Side-chain changes in a nanobody against a DUF4369 domain-containing protein

The target is a DUF4369 domain-containing protein, or one domain of it: MKKSIIAFTVLALLASCSKKESAADNLHLTGNIKGLKTGTLYIQRIVDTSLVAIDSVKIDGNAAFERDIKLESPEMLYLFLDRGVTNSLDNNILFFAEPGNINIDTNLDNFISSAKITGSKNQELFEEYKKVNSRFIDENLSMVEARFKAIKRQDQKAIDSIDAKQQSNIKRKYLYATNFAINNKDHEVSPYIALAEIYDINIKFLDTIQKSMTPKVAQSLYGKKLTKYVADIKKEEQKTPAAAE

Our starting binder is a nanobody of 125 residues: QLQLQESGPGLVKPSETLSLTCTVSGGSVSRVGYKWGWIRQPPGKGLEWIGHINYLGYASYNPSLENRVTISVDTSKNQFSLKLSSVTAADTAVYYCARLRRKSDGDSGAYLDYRGQGTLVTVSS

Predicted starting complex, target first:
Amino acid sequence: MKKSIIAFTVLALLASCSKKESAADNLHLTGNIKGLKTGTLYIQRIVDTSLVAIDSVKIDGNAAFERDIKLESPEMLYLFLDRGVTNSLDNNILFFAEPGNINIDTNLDNFISSAKITGSKNQELFEEYKKVNSRFIDENLSMVEARFKAIKRQDQKAIDSIDAKQQSNIKRKYLYATNFAINNKDHEVSPYIALAEIYDINIKFLDTIQKSMTPKVAQSLYGKKLTKYVADIKKEEQKTPAAAE
Amino acid sequence: QLQLQESGPGLVKPSETLSLTCTVSGGSVSRVGYKWGWIRQPPGKGLEWIGHINYLGYASYNPSLENRVTISVDTSKNQFSLKLSSVTAADTAVYYCARLRRKSDGDSGAYLDYRGQGTLVTVSS
Repeated sequence: MKKSIIAFTVLALLASCSKKESAADNLHLTGNIKGLKTGTLYIQRIVDTSLVAIDSVKIDGNAAFERDIKLESPEMLYLFLDRGVTNSLDNNILFFAEPGNINIDTNLDNFISSAKITGSKNQELFEEYKKVNSRFIDENLSMVEARFKAIKRQDQKAIDSIDAKQQSNIKRKYLYATNFAINNKDHEVSPYIALAEIYDINIKFLDTIQKSMTPKVAQSLYGKKLTKYVADIKKEEQKTPAAAE
Repeated sequence: QLQLQESGPGLVKPSETLSLTCTVSGGSVSRVGYKWGWIRQPPGKGLEWIGHINYLGYASYNPSLENRVTISVDTSKNQFSLKLSSVTAADTAVYYCARLRRKSDGDSGAYLDYRGQGTLVTVSS
């Protein structure tokens, strides 16, 4: 019940501070969840590896919602639907928020898979990224199935071949993500992809992405995070390369 | 000195979720340049990488397991965890939590510099 008490407190505080007339608000978020009659929508962000609600909306009879939000920078946010005390912690709609007007339409039965998000260029680019990235994921799932079958029949040559193909697939996936980030250096989705998808790639690629960012992107939330991450990795590697031996 | 301690049930039923926690002492899961991971060794077999997570919460998984695995980090408790869903007897293994350093190559070349004692998890009816 601690999360429910915190959510109630956060709702009350945010409602007190979230006036429609705030000159600081720069994101108008709208949407509709077809079939939803009651529940609470939480708008969440990641703070130190935890999801923290920044706003909430009670749904009581009207499946449409509207909130004005202050963004310091374009940021990946999470729309979480809570219909009771039983929930999946991983059942969130991700949307790349940026100043402007964003609309999220979905339905209750297919909350994530039916979501349609409009009004964010970063989201549009992220969806283009995901379309290609999903091919690597689908190819890997097929290889997982084939590997399982090869293990059952004790075919070591097939296992070795599949392992090599999986490694090639992940390398191509990482190179795709790298190229996507470089090609979109003028959008905040670029440093986001670098951090979220390929944070463990060879540092030279992250350094290239970081140096390629336009001034606007470099000053953004994810641009600053990427710049700090690359600098901190380089500093740590200077400090302890031999000590790790 | 850094210590890693695995905790969790040693017996899990088929089709259920294996859940382990690693408690870190003598160091911080927030330390830059390090990743926090899980590896396992099935009986009579070699070590297999499961996945790893950094202090920012970004994770990477063994492609053979990625549809069933979730790794998370809780910086306030200085812990990280493993959940492996839909387990079968093939998931019986000694599970180790580990701290990893990035080698220069950026693929499976991560260097393991600290490992826990390991905990046996048996998947059995």

Let's look at the site. On the target, a loop running through Y199, D200, I201 and N202 offers an aromatic ring, an acid and backbone groups for hydrogen bonding. Helices contribute K171, Y174, L195 and A196, along with Y229 and I233 among the acidic D232, E236 and E237. Other loops supply T49, L89 and the stretch around T240.

Every verdict on binding comes from a calculation on a predicted structure, so neither shapes nor outcomes are measured. Residues are numbered sequentially along each chain, with no antibody numbering scheme. All changes are in the binder, and each variant is built from and compared with the best design so far, the current lead.

1. With K35F, in CDR1, predicted affinity increases greatly over the starting design. The start has no reliably modelled position on the target, so we have no old contacts to compare. The new phenylalanine lies against target Y199 and D200. A flat ring plausibly suits that tyrosine better than a flexible, charged lysine does, even with an acid next door. This variant becomes the current lead.

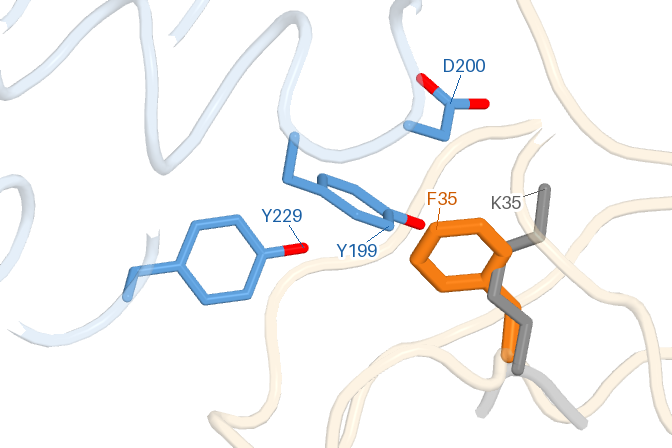
K35F beside target Y199, D200 and Y229, with the old side chain in gray, the new one in orange and target residues in blue. In every panel, a dashed line is a polar contact in that particular model; only those that persist from model to model count as bonds in the text.

2. Following L56I/R101M, the binder is expected to hold the target far less tightly than the current lead does. In CDR2, L56 grazes target D48, T49, L195 and Y229, while isoleucine reaches only the first two. In CDR3, R101 rests on target T240 and hydrogen-bonds to its backbone, while methionine finds no lasting partner. Binder R31 and S104 also lose contacts with target E236 and N202, respectively. We cannot divide the blame between the changes, and neither is kept.

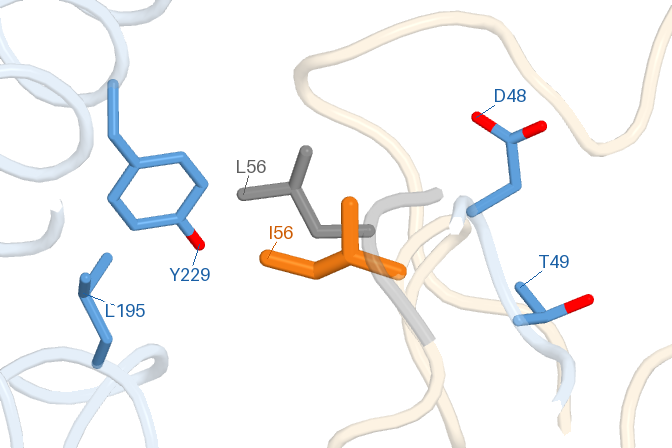
L56I with target D48, T49, L195 and Y229.

3. The predicted effect of Y58N is weaker engagement than the current lead's. This CDR2 tyrosine sits against target L195, A196 and Y199. Asparagine keeps the backbone hydrogen bond to Y199 but no longer reaches L195. New hydrogen bonds appear elsewhere, while binder R31 and V32 lose packing around target E236. A small polar amide is probably a poor substitute for a ring on this largely nonpolar patch, and Y58 stays.

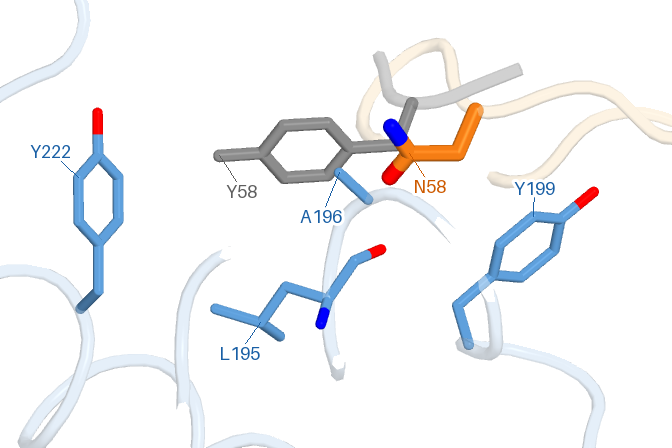
Y58N with target L195, A196, Y199 and Y222.

4. Judged against the current lead, V32I diminishes predicted binding. The CDR1 valine nestles among target Y229, D232, I233 and E236. Isoleucine retains only D232, and neighbouring binder R31 comes away from target E236. One extra carbon thus costs contact, which suggests a snug fit against this helix. We keep the valine.

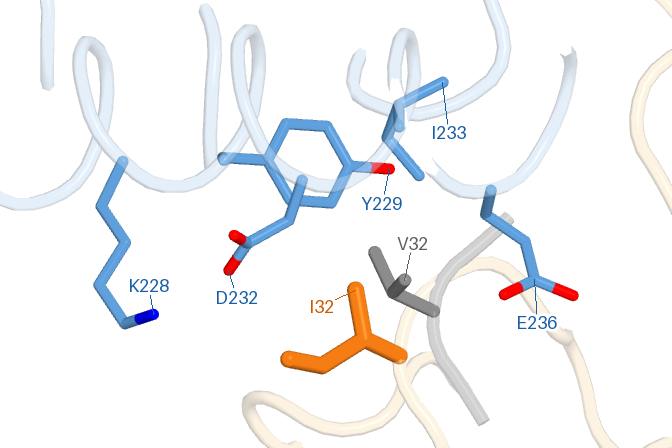
V32I with target K228, Y229, D232, I233 and E236.

5. With the current lead as baseline, S108G raises computed affinity. The CDR3 serine leans on target Y174 and I201, whereas glycine only skims D200, I201 and N202. Meanwhile, binder D107 gains contact with target K171. The contacts at position 108 do not explain the gain, though a small adjustment of the loop might. S108G is carried forward.

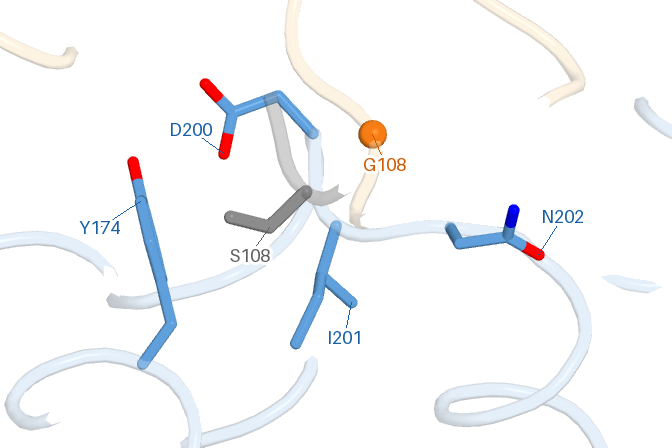
S108G with target Y174, D200, I201 and N202.

6. Benchmarked against the current lead, V32H ranks far lower for predicted binding. Valine's packing against target Y229, D232, I233 and E236 dwindles to a glancing touch on I233, and the whole binder shifts. Binder H52 loses its hold on target Y199, and framework V73 its packing on target T49, although binder R102 gains contact with target D200. As with isoleucine, the larger side chain seems not to fit. V32 remains.

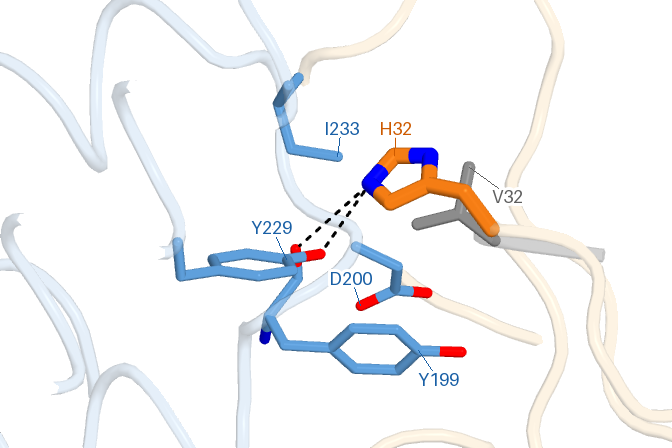
V32H with target Y199, D200, Y229 and I233, the old binder laid onto the new pose.

7. After R101I, predicted affinity holds at about the level of the current lead. Arginine hydrogen-bonds to the backbone of target T240 and P241, while isoleucine makes no persistent contact. Elsewhere, binder N54 gains a hydrogen bond to target Y229, and binder S60 to target Y174 and Y199. Either these compensate or the arginine's bonds matter little. That casts some suspicion on L56I in variant 2, without isolating it. The lead keeps R101.

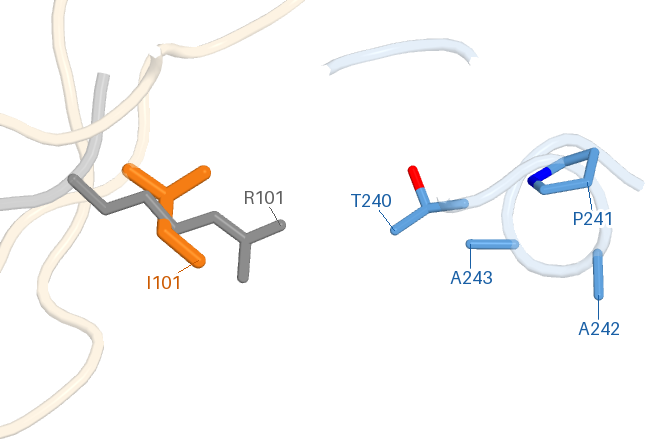
R101I with target T240, P241, A242 and A243.

8. Following F35Y/A59R, the binder is predicted to bind less tightly than the current lead. Tyrosine at 35 covers target Y199 and D200, as phenylalanine does. In CDR2, A59 brushes target A196 and Y199, and arginine just as lightly brushes target L89 and Y199. The clearer losses lie at target Y229, which gives up packing from binder Y55 and a hydrogen bond from binder R102. Either change could be responsible, and both are dropped.

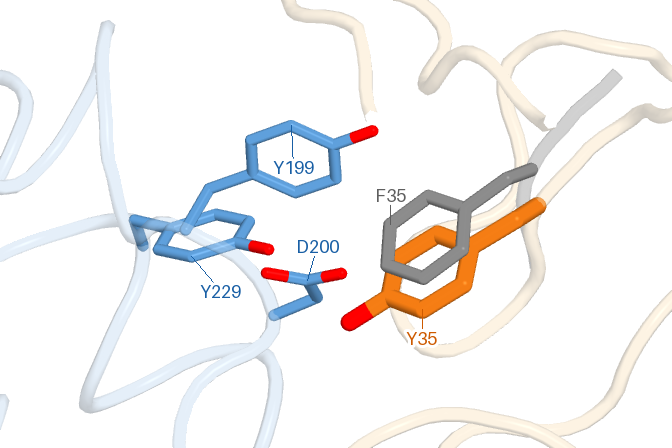
F35Y with target Y199, D200 and Y229.

9. The modelled effect of G106R is reduced engagement relative to the current lead. The CDR3 glycine hydrogen-bonds through its backbone to target N202, while arginine merely grazes N202 and F205. Binder D105 picks up a bond to N202, but binder D107 loses its backbone pairing with that residue. Glycine may permit a turn that lines these backbones up, and it stays.

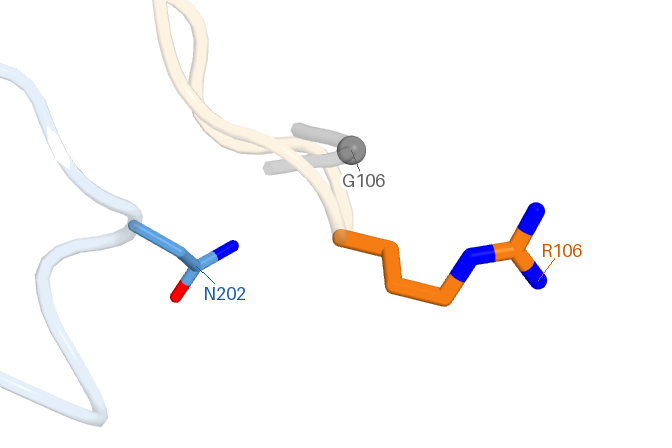
G106R with target N202.

10. Set against the current lead, G33L improves predicted binding. This CDR1 glycine has no stable contact, whereas leucine reaches target I233, E236 and E237. Binder R101 also gains a salt bridge to target E237, while binder R31, Y55 and D107 lose some packing. Leucine probably helps by covering unused helix surface, since even glutamates have nonpolar stems to lean on. G33L joins the lead.

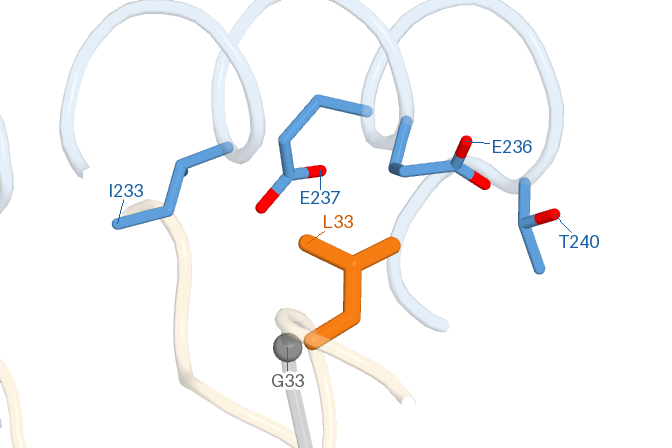
G33L with target I233, E236, E237 and T240.

11. S104I keeps computed affinity near the baseline set by the current lead. The CDR3 serine lightly touches target N202, E237 and A242, and isoleucine settles more firmly against the last two. That added contact brings no evident benefit, so closer packing alone is an unreliable guide. We stay with S104.

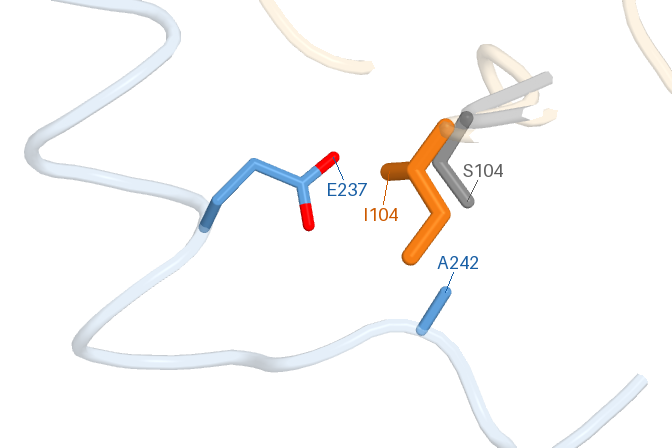
S104I with target E237 and A242.

12. Compared with the current lead, D107Q ranks about equally for predicted binding. Aspartate forms a salt bridge with target K171, and neutral glutamine rests against that lysine instead. Both pair backbone to backbone with target N202, and binder S60 gains a hydrogen bond to target Y199. The charge appears dispensable in this setting, but the lead retains D107.

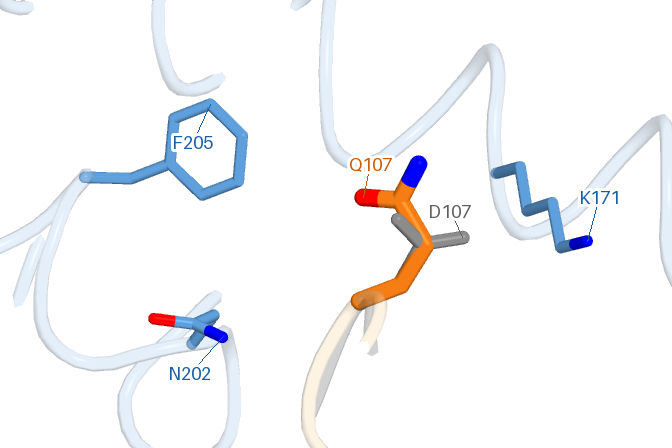
D107Q with target K171, N202 and F205.

13. With R102F/G108E, predicted affinity falls far below that of the current lead. In CDR3, R102 hydrogen-bonds to target Y229 and the backbone of Y199 and I201, and lies against I233. Phenylalanine contacts target D200 and I201, but its ring cannot supply those bonds. Glutamate at 108 loses glycine's light contacts, perhaps repelled by target D200. Despite new contacts from binder S60 and S104, the salt bridges of binder R101 and D107 disappear, as does binder H52's backbone bond to target Y199. Both changes are plausible culprits, and neither goes forward.

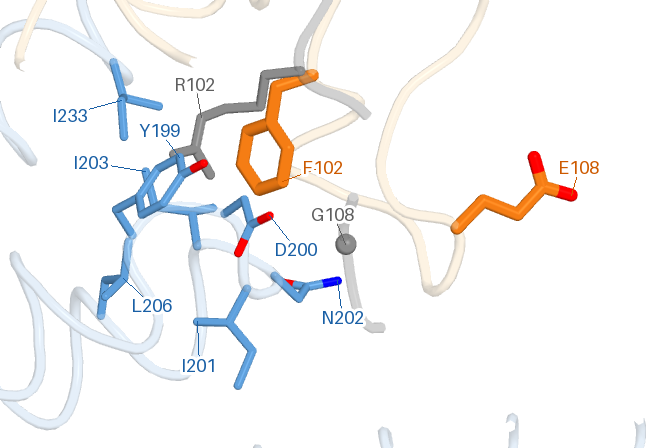
R102F/G108E with target Y199, D200, I201, N202, I203, L206 and I233.

14. Following Y55S/G108T, the binder is expected to bind more tightly than the current lead. In CDR2, Y55 skims target T49 and D232, and serine skims only T49. Threonine at 108 sits against target Y174, which glycine does not reach. Binder N54 gains a hydrogen bond to target Y229, while binder L33 slips off target I233. Serine at 108 also reaches Y174 yet ranks below glycine, so that contact alone is an incomplete explanation. The credit cannot be divided, and both changes are kept.

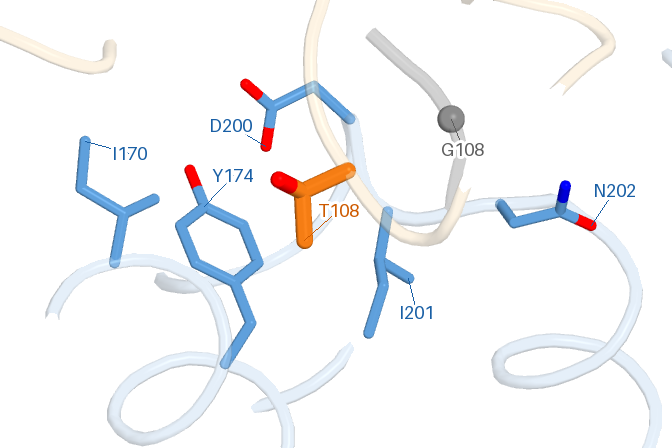
G108T with target I170, Y174, D200, I201 and N202.

15. For Y58M, the computed effect is weaker engagement than the current lead's. Methionine preserves tyrosine's packing against target L195, A196 and Y199, and the backbone bond to Y199. Binder L33 regains target I233, but binder N54 loses its bond to target Y229. With the local partners unchanged, we can only infer that a flexible chain fills this patch less well than a rigid ring. Y58 stays.

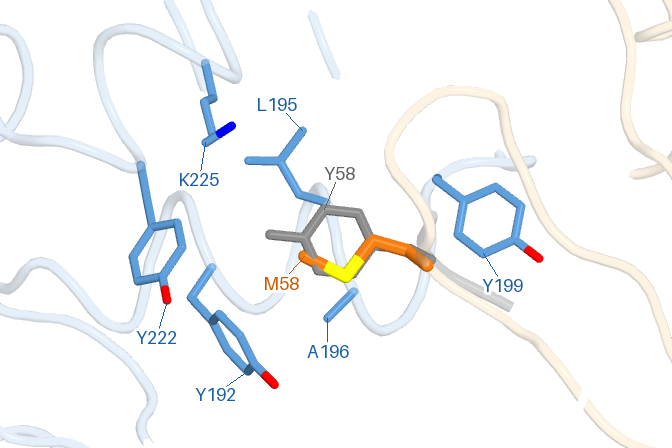
Y58M with target Y192, L195, A196, Y199, Y222 and K225.

16. Judged against the current lead, Y58F makes essentially no difference to predicted binding. Phenylalanine keeps the same contacts with target L195, A196 and Y199, including the backbone bond, and binder L33 again reaches target I233. Taken with asparagine and methionine, this suggests that the ring matters and the hydroxyl adds little. The lead is unchanged.

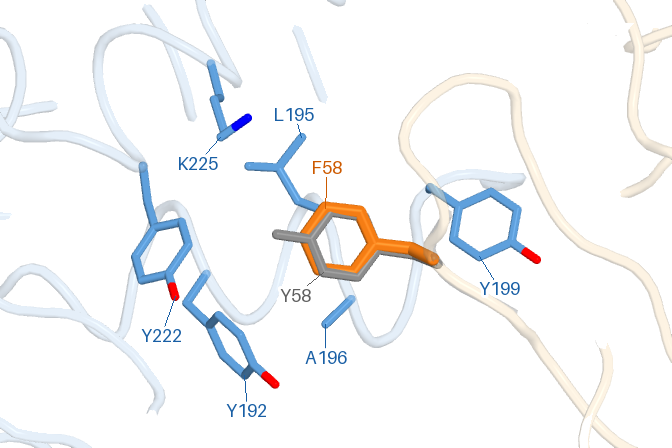
Y58F with target Y192, L195, A196, Y199, Y222 and K225.

The best design overall is variant 14, which differs from the start by G33L/K35F/Y55S/S108T. It ranks far above the start for predicted binding, and its interface is modelled with confidence.

Here is its sequence: QLQLQESGPGLVKPSETLSLTCTVSGGSVSRVLYFWGWIRQPPGKGLEWIGHINSLGYASYNPSLENRVTISVDTSKNQFSLKLSSVTAADTAVYYCARLRRKSDGDTGAYLDYRGQGTLVTVSS

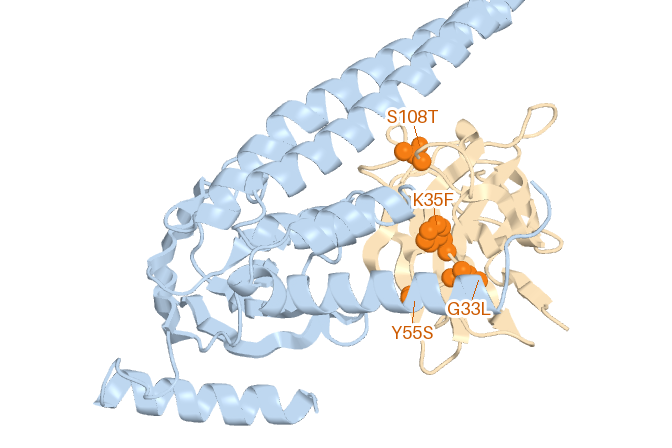
The whole final complex, with the target in pale blue, the binder in pale orange and the side chains that differ from the start as orange spheres.

So what does this target want? The predictions favor a binder that surrounds the target loop from Y199 to N202. Binder F35 and an aromatic ring at 58, tyrosine or phenylalanine, lie against target Y199, supported by binder H52, N54 and S60. Binder R102 ties the loop's backbone to target Y229, while the backbones of binder G106, D107 and G109 bond to target N202 or D200. Along the target helix from Y229 to E237, the predictions favor a compact valine at binder position 32 and leucine at 33. At 108, glycine fares better than serine, and threonine paired with S55 fares better still.

The models tolerate isoleucine at 101 or 104 and glutamine at 107, without rewarding them. They argue against enlarging V32, removing the ring at 58 or putting arginine in place of G106. They also disfavor L56I/R101M, F35Y/A59R and R102F/G108E, although those warnings apply only to the pairs.